Researcher: The surface this antibody Fv covers is the N-terminal segment and a neighboring loop of a Trm112p-like protein from Pirellulaceae.

Target: MLDQKLISLLRCPIDGTPLKEADSSIIDRVNQAIAAGSLRDRHDQKISRPVDGGLANQSQTRIYPIREGIPSLVADEAIDL

Starting Fv: VH: QVQLVQSGAEVKKPGSSVKVSCKASGGTIRYYLISWVRQAPGQGLEWMGWIVPIYDLENYAQKFQGRVIITADESSNTAYMELNSLKSEDTAVYYCAKRRFFVKKKEEKEEDLYKPIWGQGTMVTVSS VL: DIVLTQTPLSLPVSLGDQASISCRSSQSLLDSYGNTDLHWYLQKPGQSPKLLIYKVSNRASGVPDRFSGSGSGTDFTLKISRVEAEDLGVYFCSQIGEGLDTTFGAGTKLELK

What holds them together?

Modeller: All structures and effects on binding here are computed, not measured. With each chain numbered sequentially, heavy-chain aromatics cover target Leu2, Leu6, Leu9, Leu10 and Ile70, CDR-H3 pairs with the backbone of target Met1 and Asp3, and light-chain aspartates form salt bridges with target Lys5.

Researcher: The first step combines heavy-chain Phe102 to Tyr with light-chain Asn35 to Ile and Leu100 to Gln. What happens?

Modeller: The phenylalanine rests on target Leu2, Gly69 and Ile70, the asparagine grazes Gln4, and the leucine covers Lys5, Leu6 and Leu9. The predicted loss is large, with no reliable pose. Polar glutamine may suit those target leucines poorly.

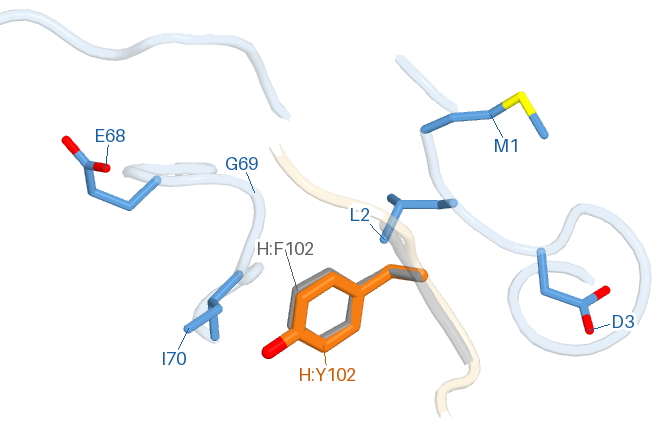
Heavy-chain Phe102 to Tyr near target Leu2 and Ile70, with the old side chain gray, the new orange and target residues blue. The close-ups each come from a single predicted structure, whose polar contacts are dashed; the text counts only contacts that most of the models share.

Researcher: What about heavy-chain Tyr55 to Asn, Phe101 to Ser and Glu110 to Ile, with light-chain Leu100 to Ala?

Modeller: The tyrosine touches target Leu10 and Leu73 and hydrogen-bonds to the Pro71 backbone. The phenylalanine and leucine share target Leu6, while the glutamate meets Met1. This ranks far lower and cannot be placed confidently, probably because so much hydrophobic surface disappears.

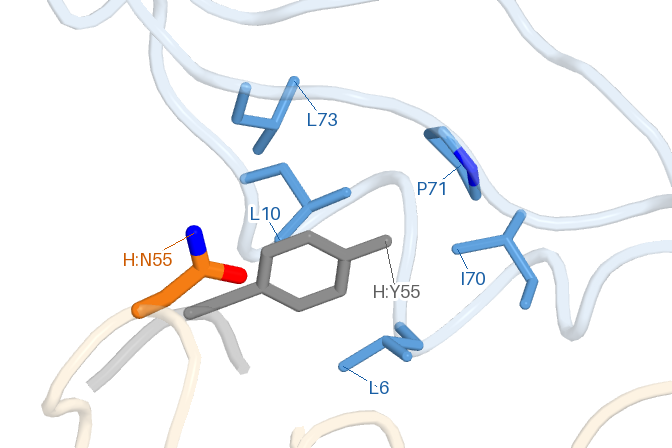
Heavy-chain Tyr55 to Asn, overlaid on the parent pose near target Leu10 and Pro71.

Researcher: And heavy-chain Phe102 to Tyr with light-chain Tyr33 to Phe?

Modeller: The heavy-chain ring covers target Leu2, Gly69 and Ile70; the light-chain tyrosine hydrogen-bonds to the target's Gln4 backbone. The predicted effect is positive, and this becomes the parent sequence. Heavy-chain Tyr102 keeps target Leu2 and Ile70, while light-chain Phe33 lies against target Gln4 and Lys5. That packing may outweigh the lost hydrogen bond, though neither mutation is isolated.

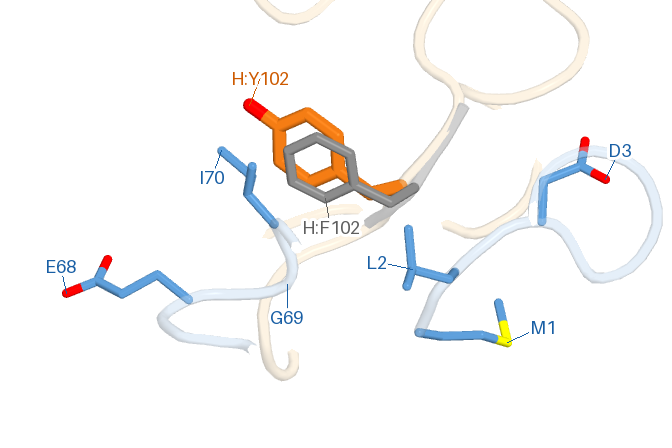
Heavy-chain Phe102 to Tyr beside target Leu2, Gly69 and Ile70.

Researcher: How about heavy-chain Tyr102 to Thr, Val103 to Phe and Lys104 to Tyr, with light-chain Phe33 to Leu?

Modeller: In order, these contact target Leu2 and Ile70, the Met1 backbone, Glu68, and Gln4 and Lys5. The ranking is essentially unchanged, so the parent sequence stays. Threonine hydrogen-bonds to the backbone of target Met1 and Gly69, and the new tyrosine to target Asp52, perhaps offsetting lost packing.

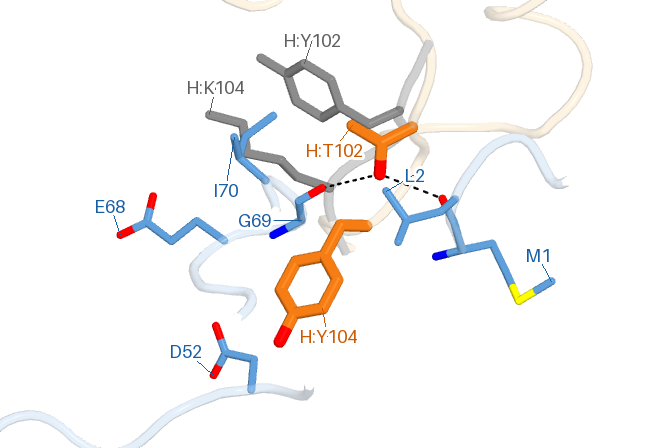
Heavy-chain Tyr102 to Thr and Lys104 to Tyr near target Met1, Asp52 and Gly69.

Researcher: Suppose heavy-chain Tyr102 to Thr and Val103 to Phe come with light-chain Phe33 to Glu and Ile96 to Glu?

Modeller: Besides the contacts just described, the isoleucine's backbone hydrogen-bonds to target Lys5. The combination is computed to be unfavorable. The pose shifts: heavy-chain Phe103 moves onto target Leu6 and Leu10, and light-chain Glu96 has no steady partner. The new packing apparently fails to replace what the shift removes.

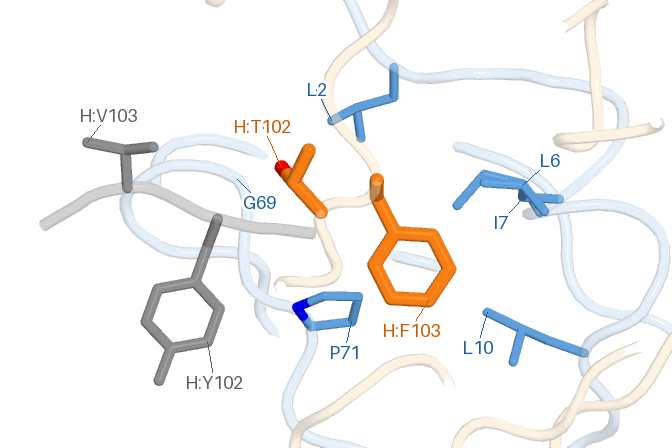
Heavy-chain Val103 to Phe and Tyr102 to Thr near target Leu6 and Leu10, with the parent overlaid on the new pose.

Researcher: What of heavy-chain Val52 to Ala and Phe101 to Asp, with light-chain Gly97 to His?

Modeller: The phenylalanine sits on target Leu2 and Leu6 and pairs with the Asp3 backbone; valine and glycine skim target Leu6 and Lys5, respectively. This is predicted to destabilize the complex greatly, leaving no dependable pose. A carboxylate among leucines and beside target Asp3 is a plausible cause.

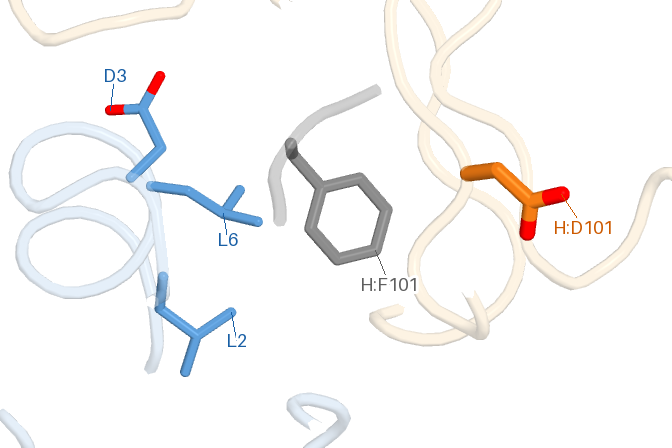
Heavy-chain Phe101 to Asp, overlaid on the parent pose near target Leu2, Asp3 and Leu6.

Researcher: And heavy-chain Tyr102 to Ile and Lys104 to His, with light-chain Gly97 to Asp?

Modeller: The tyrosine covers target Leu2 and Ile70, the lysine meets Glu68, and the glycine grazes Lys5. The variant ranks lower. Those contacts persist and both heavy-chain residues add target Gly69, so contacts do not explain the loss.

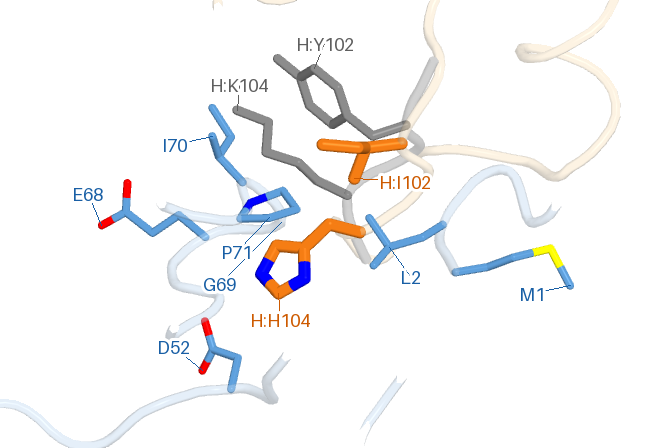
Heavy-chain Tyr102 to Ile and Lys104 to His near target Leu2, Glu68 and Ile70.

Researcher: What do light-chain Phe33 to Gln and Leu100 to Trp do?

Modeller: The originals span target Gln4, Lys5, Leu6 and Leu9. The predicted effect is strongly negative. No trustworthy pose emerges, but tryptophan may be too bulky against this helix.

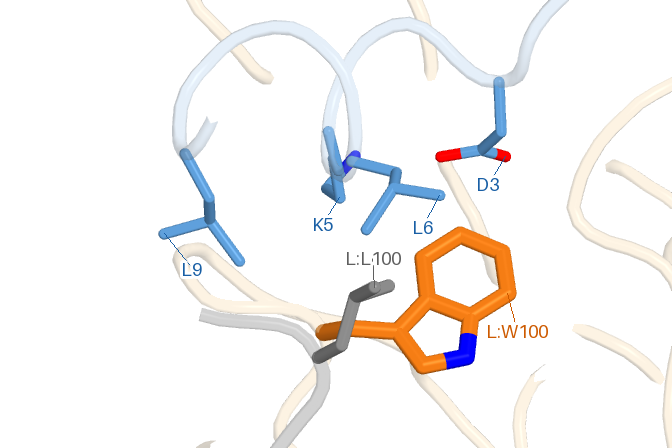
Light-chain Leu100 to Trp near target Lys5, Leu6 and Leu9.

Researcher: This step has heavy-chain Leu57 to Arg and Glu110 to Leu, plus light-chain Phe33 to Ile and Asp37 to Asn. How does it fare?

Modeller: The leucine brushes target Leu6, Leu9 and Leu10, the glutamate meets Met1, and both light-chain residues engage Lys5. It brings a large predicted loss and an uncertain pose. Removing a salt bridge and putting charge near leucines could both contribute.

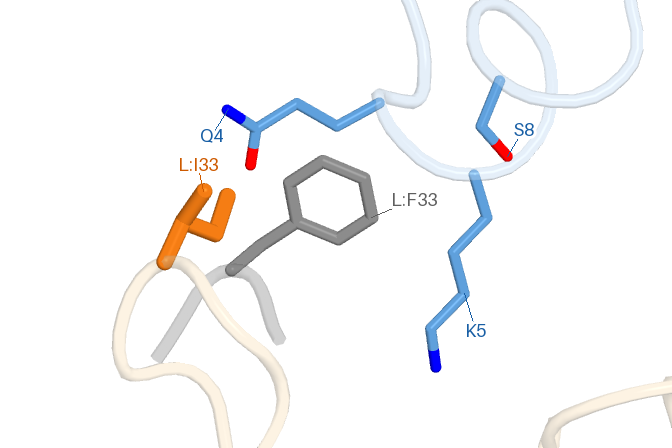
Light-chain Phe33 to Ile, overlaid on the parent pose near target Gln4 and Lys5.

Researcher: And heavy-chain Tyr55 to Ala and Leu57 to Phe, with light-chain Ile96 to Gln and Glu98 to Leu?

Modeller: The tyrosine holds target Leu10, Pro71 and Leu73, the isoleucine's backbone bonds to Lys5, and the others skim the helix. This ranks much lower. Phenylalanine packs against target Leu9, leucine against Lys5, and glutamine keeps the backbone bond, but alanine scarcely reaches the target. Losing the tyrosine's ring and hydrogen bond probably dominates.

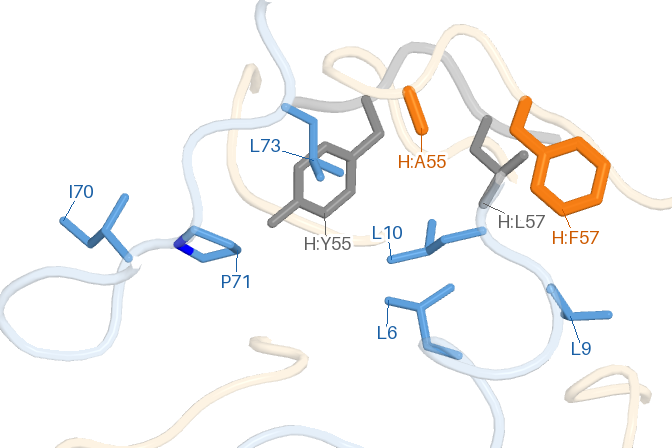
Heavy-chain Tyr55 to Ala and Leu57 to Phe near target Leu9, Leu10 and Pro71.

Researcher: What about heavy-chain Leu57 to Ile, Arg99 to Asn and Glu110 to Thr?

Modeller: The leucine grazes the target helix, the arginine forms a salt bridge with target Asp3, and the glutamate touches Met1. The set is computed to be highly unfavorable. In a different pose, isoleucine meets target Leu9 while the other two lose steady contact, suggesting that CDR-H3 is less well seated.

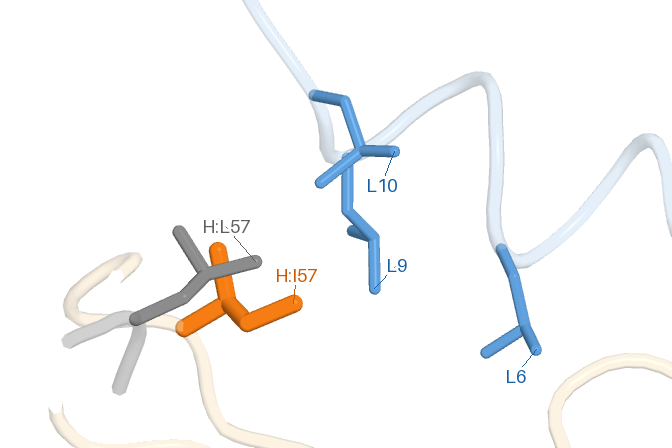
Heavy-chain Leu57 to Ile near target Leu6, Leu9 and Leu10.

Researcher: And light-chain Gly97 to Tyr with Leu100 to Trp?

Modeller: The glycine just reaches target Lys5; the leucine covers Lys5, Leu6 and Leu9. The predicted loss is large, without a credible pose. Both variants with this tryptophan fare similarly, which fits crowding, though neither isolates it.

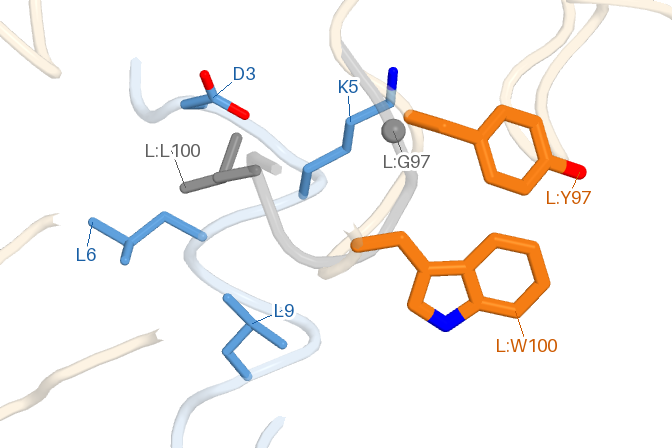
Light-chain Leu100 to Trp and Gly97 to Tyr, overlaid on the parent pose near target Lys5 and Leu6.

Researcher: How do heavy-chain Phe101 to Ile and Val103 to Ile fare with light-chain Phe33 to Asp?

Modeller: The heavy-chain pair bonds to the backbone of target Asp3 and Met1, its ring covering Leu2 and Leu6; the light-chain ring meets target Gln4 and Lys5. The predicted effect is negative. The backbone bonds survive, but heavy-chain Ile101 misses target Leu2 and the aspartate makes no lasting contact, so reduced packing is a likely reason.

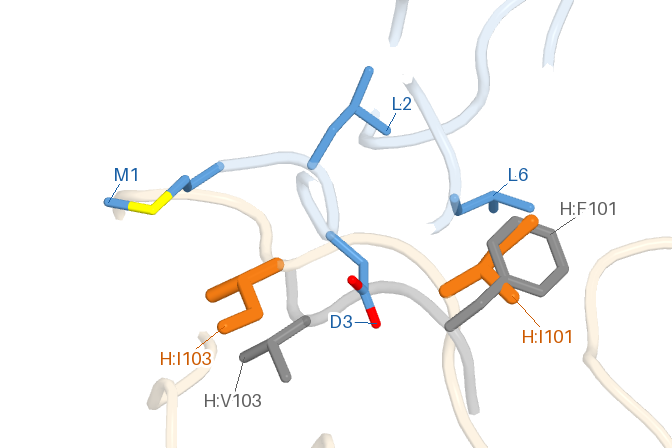
Heavy-chain Phe101 to Ile and Val103 to Ile near target Met1, Leu2 and Asp3.

Researcher: And heavy-chain Val52 to Ile and Phe101 to Trp, with light-chain Glu98 to Ser and Gly99 to Asn?

Modeller: The phenylalanine covers target Leu2 and Leu6; the others only brush the helix. This is predicted to destabilize the complex. Tryptophan adds target Ile70 and Pro71, and asparagine packs against Leu9, while heavy-chain Arg99 loses its salt bridge. These mixed changes offer no clear explanation.

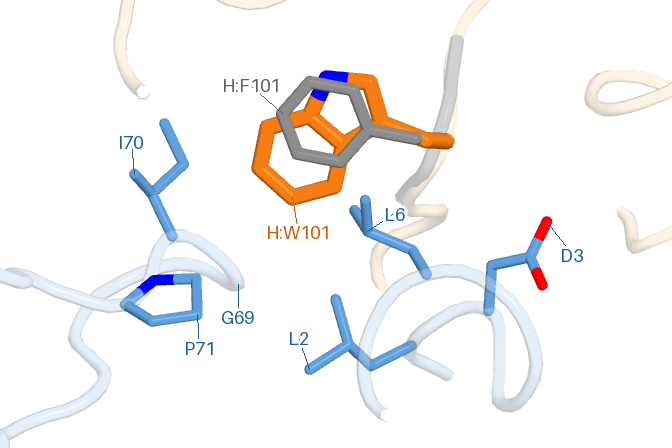
Heavy-chain Phe101 to Trp near target Leu2, Leu6, Ile70 and Pro71.

Researcher: What of heavy-chain Tyr31 to Asn and Val103 to Lys, with light-chain Ile96 to Thr?

Modeller: The tyrosine touches target Ile70, and the other two use their backbones to bond to target Met1 and Lys5. There is a predicted gain, making this the parent sequence. All those contacts remain, and lysine also lies against target Met1. Other replacements do that without a gain, so the cause is unclear.

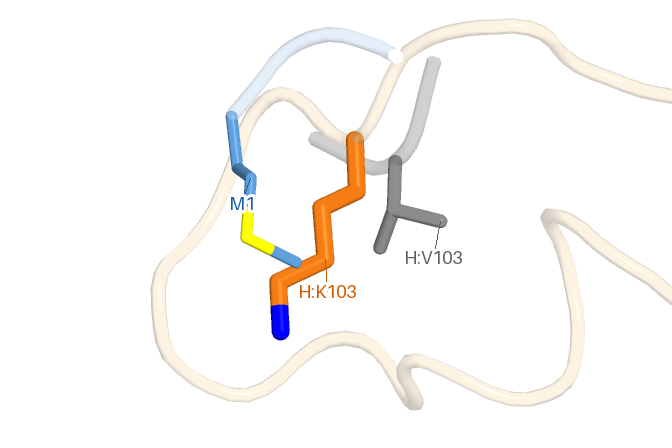
Heavy-chain Val103 to Lys beside target Met1.

Researcher: And heavy-chain Asn31 to Glu and Lys103 to Val, with light-chain Asp31 to Tyr and Gly97 to Gln?

Modeller: The heavy-chain residues meet target Ile70 and Met1; the aspartate pairs with target Lys5, which the glycine grazes. This ranks far lower, and its pose is unresolved. Removing a charge partner of target Lys5 may be responsible.

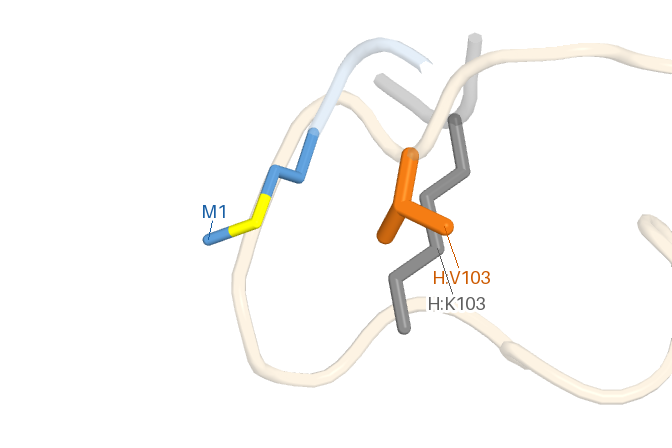
Heavy-chain Lys103 to Val beside target Met1.

Researcher: How about heavy-chain Tyr55 to Phe, Leu57 to Phe and Arg99 to Tyr, with light-chain Asp31 to His?

Modeller: The tyrosine bonds to target Pro71, the leucine skims the helix, and the charged residues pair with target Asp3 and Lys5. The step is computed to be very unfavorable, with no reliable pose. Giving up those polar interactions together probably costs too much.

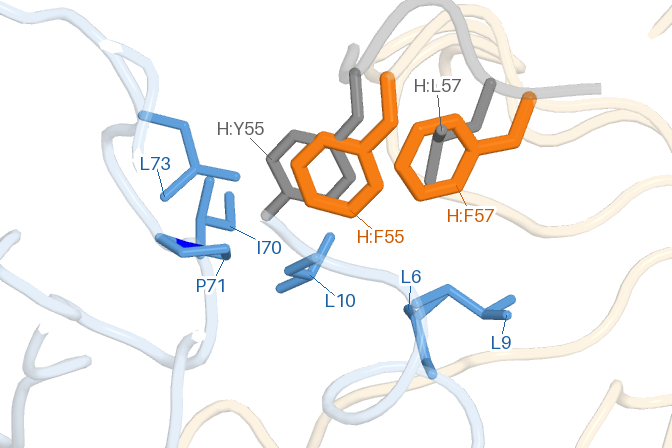
Heavy-chain Tyr55 to Phe and Leu57 to Phe near target Leu9, Leu10 and Pro71.

Researcher: And heavy-chain Thr28 to Ser, Tyr55 to Trp and Glu58 to Thr, with light-chain Leu100 to Phe?

Modeller: The old threonine and glutamate lack steady contacts. The tyrosine engages target Leu10, Pro71 and Leu73, and the leucine Lys5 and Leu6. The variant ranks higher and is carried forward. Tryptophan keeps the hydrogen bond to target Pro71 and extends over Leu2, Leu6 and Ile70; phenylalanine adds target Asp3. Broader packing may outweigh the bonds to target Asp3 that heavy-chain Arg99 and Phe101 lose.

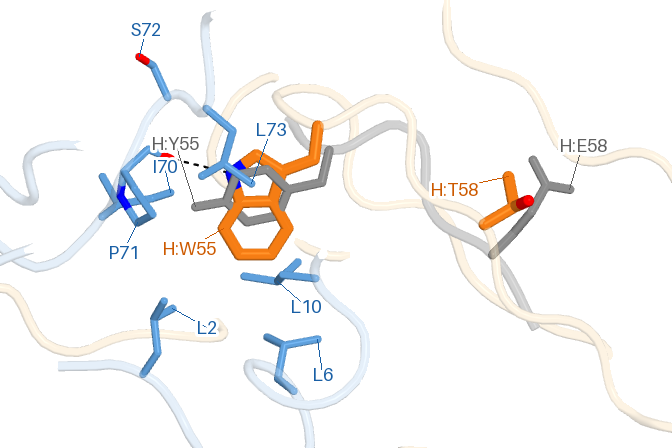
Heavy-chain Tyr55 to Trp and Glu58 to Thr near target Leu6, Ile70 and Pro71.

Researcher: Which design ranks highest overall?

Modeller: That one, far above the start. It carries heavy-chain Ser28, Asn31, Trp55, Thr58, Tyr102 and Lys103, and light-chain Phe33, Thr96 and Phe100, and its interface is confidently predicted.

Final Fv: VH: QVQLVQSGAEVKKPGSSVKVSCKASGGSIRNYLISWVRQAPGQGLEWMGWIVPIWDLTNYAQKFQGRVIITADESSNTAYMELNSLKSEDTAVYYCAKRRFYKKKKEEKEEDLYKPIWGQGTMVTVSS VL: DIVLTQTPLSLPVSLGDQASISCRSSQSLLDSFGNTDLHWYLQKPGQSPKLLIYKVSNRASGVPDRFSGSGSGTDFTLKISRVEAEDLGVYFCSQTGEGFDTTFGAGTKLELK

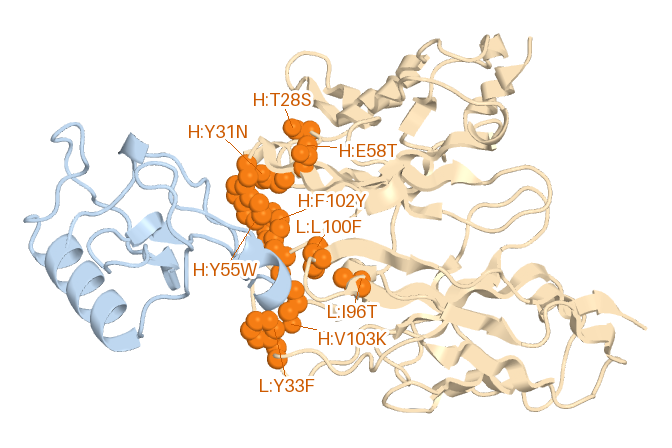
The final complex, with the target pale blue, the binder pale orange and side chains that differ from the start as orange spheres.

Researcher: What does this target want from a binder?

Modeller: The mutations come in groups, so individual preferences are inferences. The predictions favor aromatics over the target's leucines and Ile70: a ring that can donate a hydrogen bond to target Pro71 at heavy-chain position 55, supported by heavy-chain Trp50, Phe101 and Tyr102. They also favor backbone pairing between heavy-chain Lys103 and target Met1. Around target Lys5, they favor the charges of light-chain Asp31 and Asp37, the backbone of light-chain Thr96, and phenylalanines at light-chain positions 33 and 100.

They disfavor small or polar replacements at heavy-chain positions 55 and 101 and light-chain position 100, tryptophan at that last site, acids at light-chain position 33, and replacing light-chain Gly97 or either aspartate that holds target Lys5.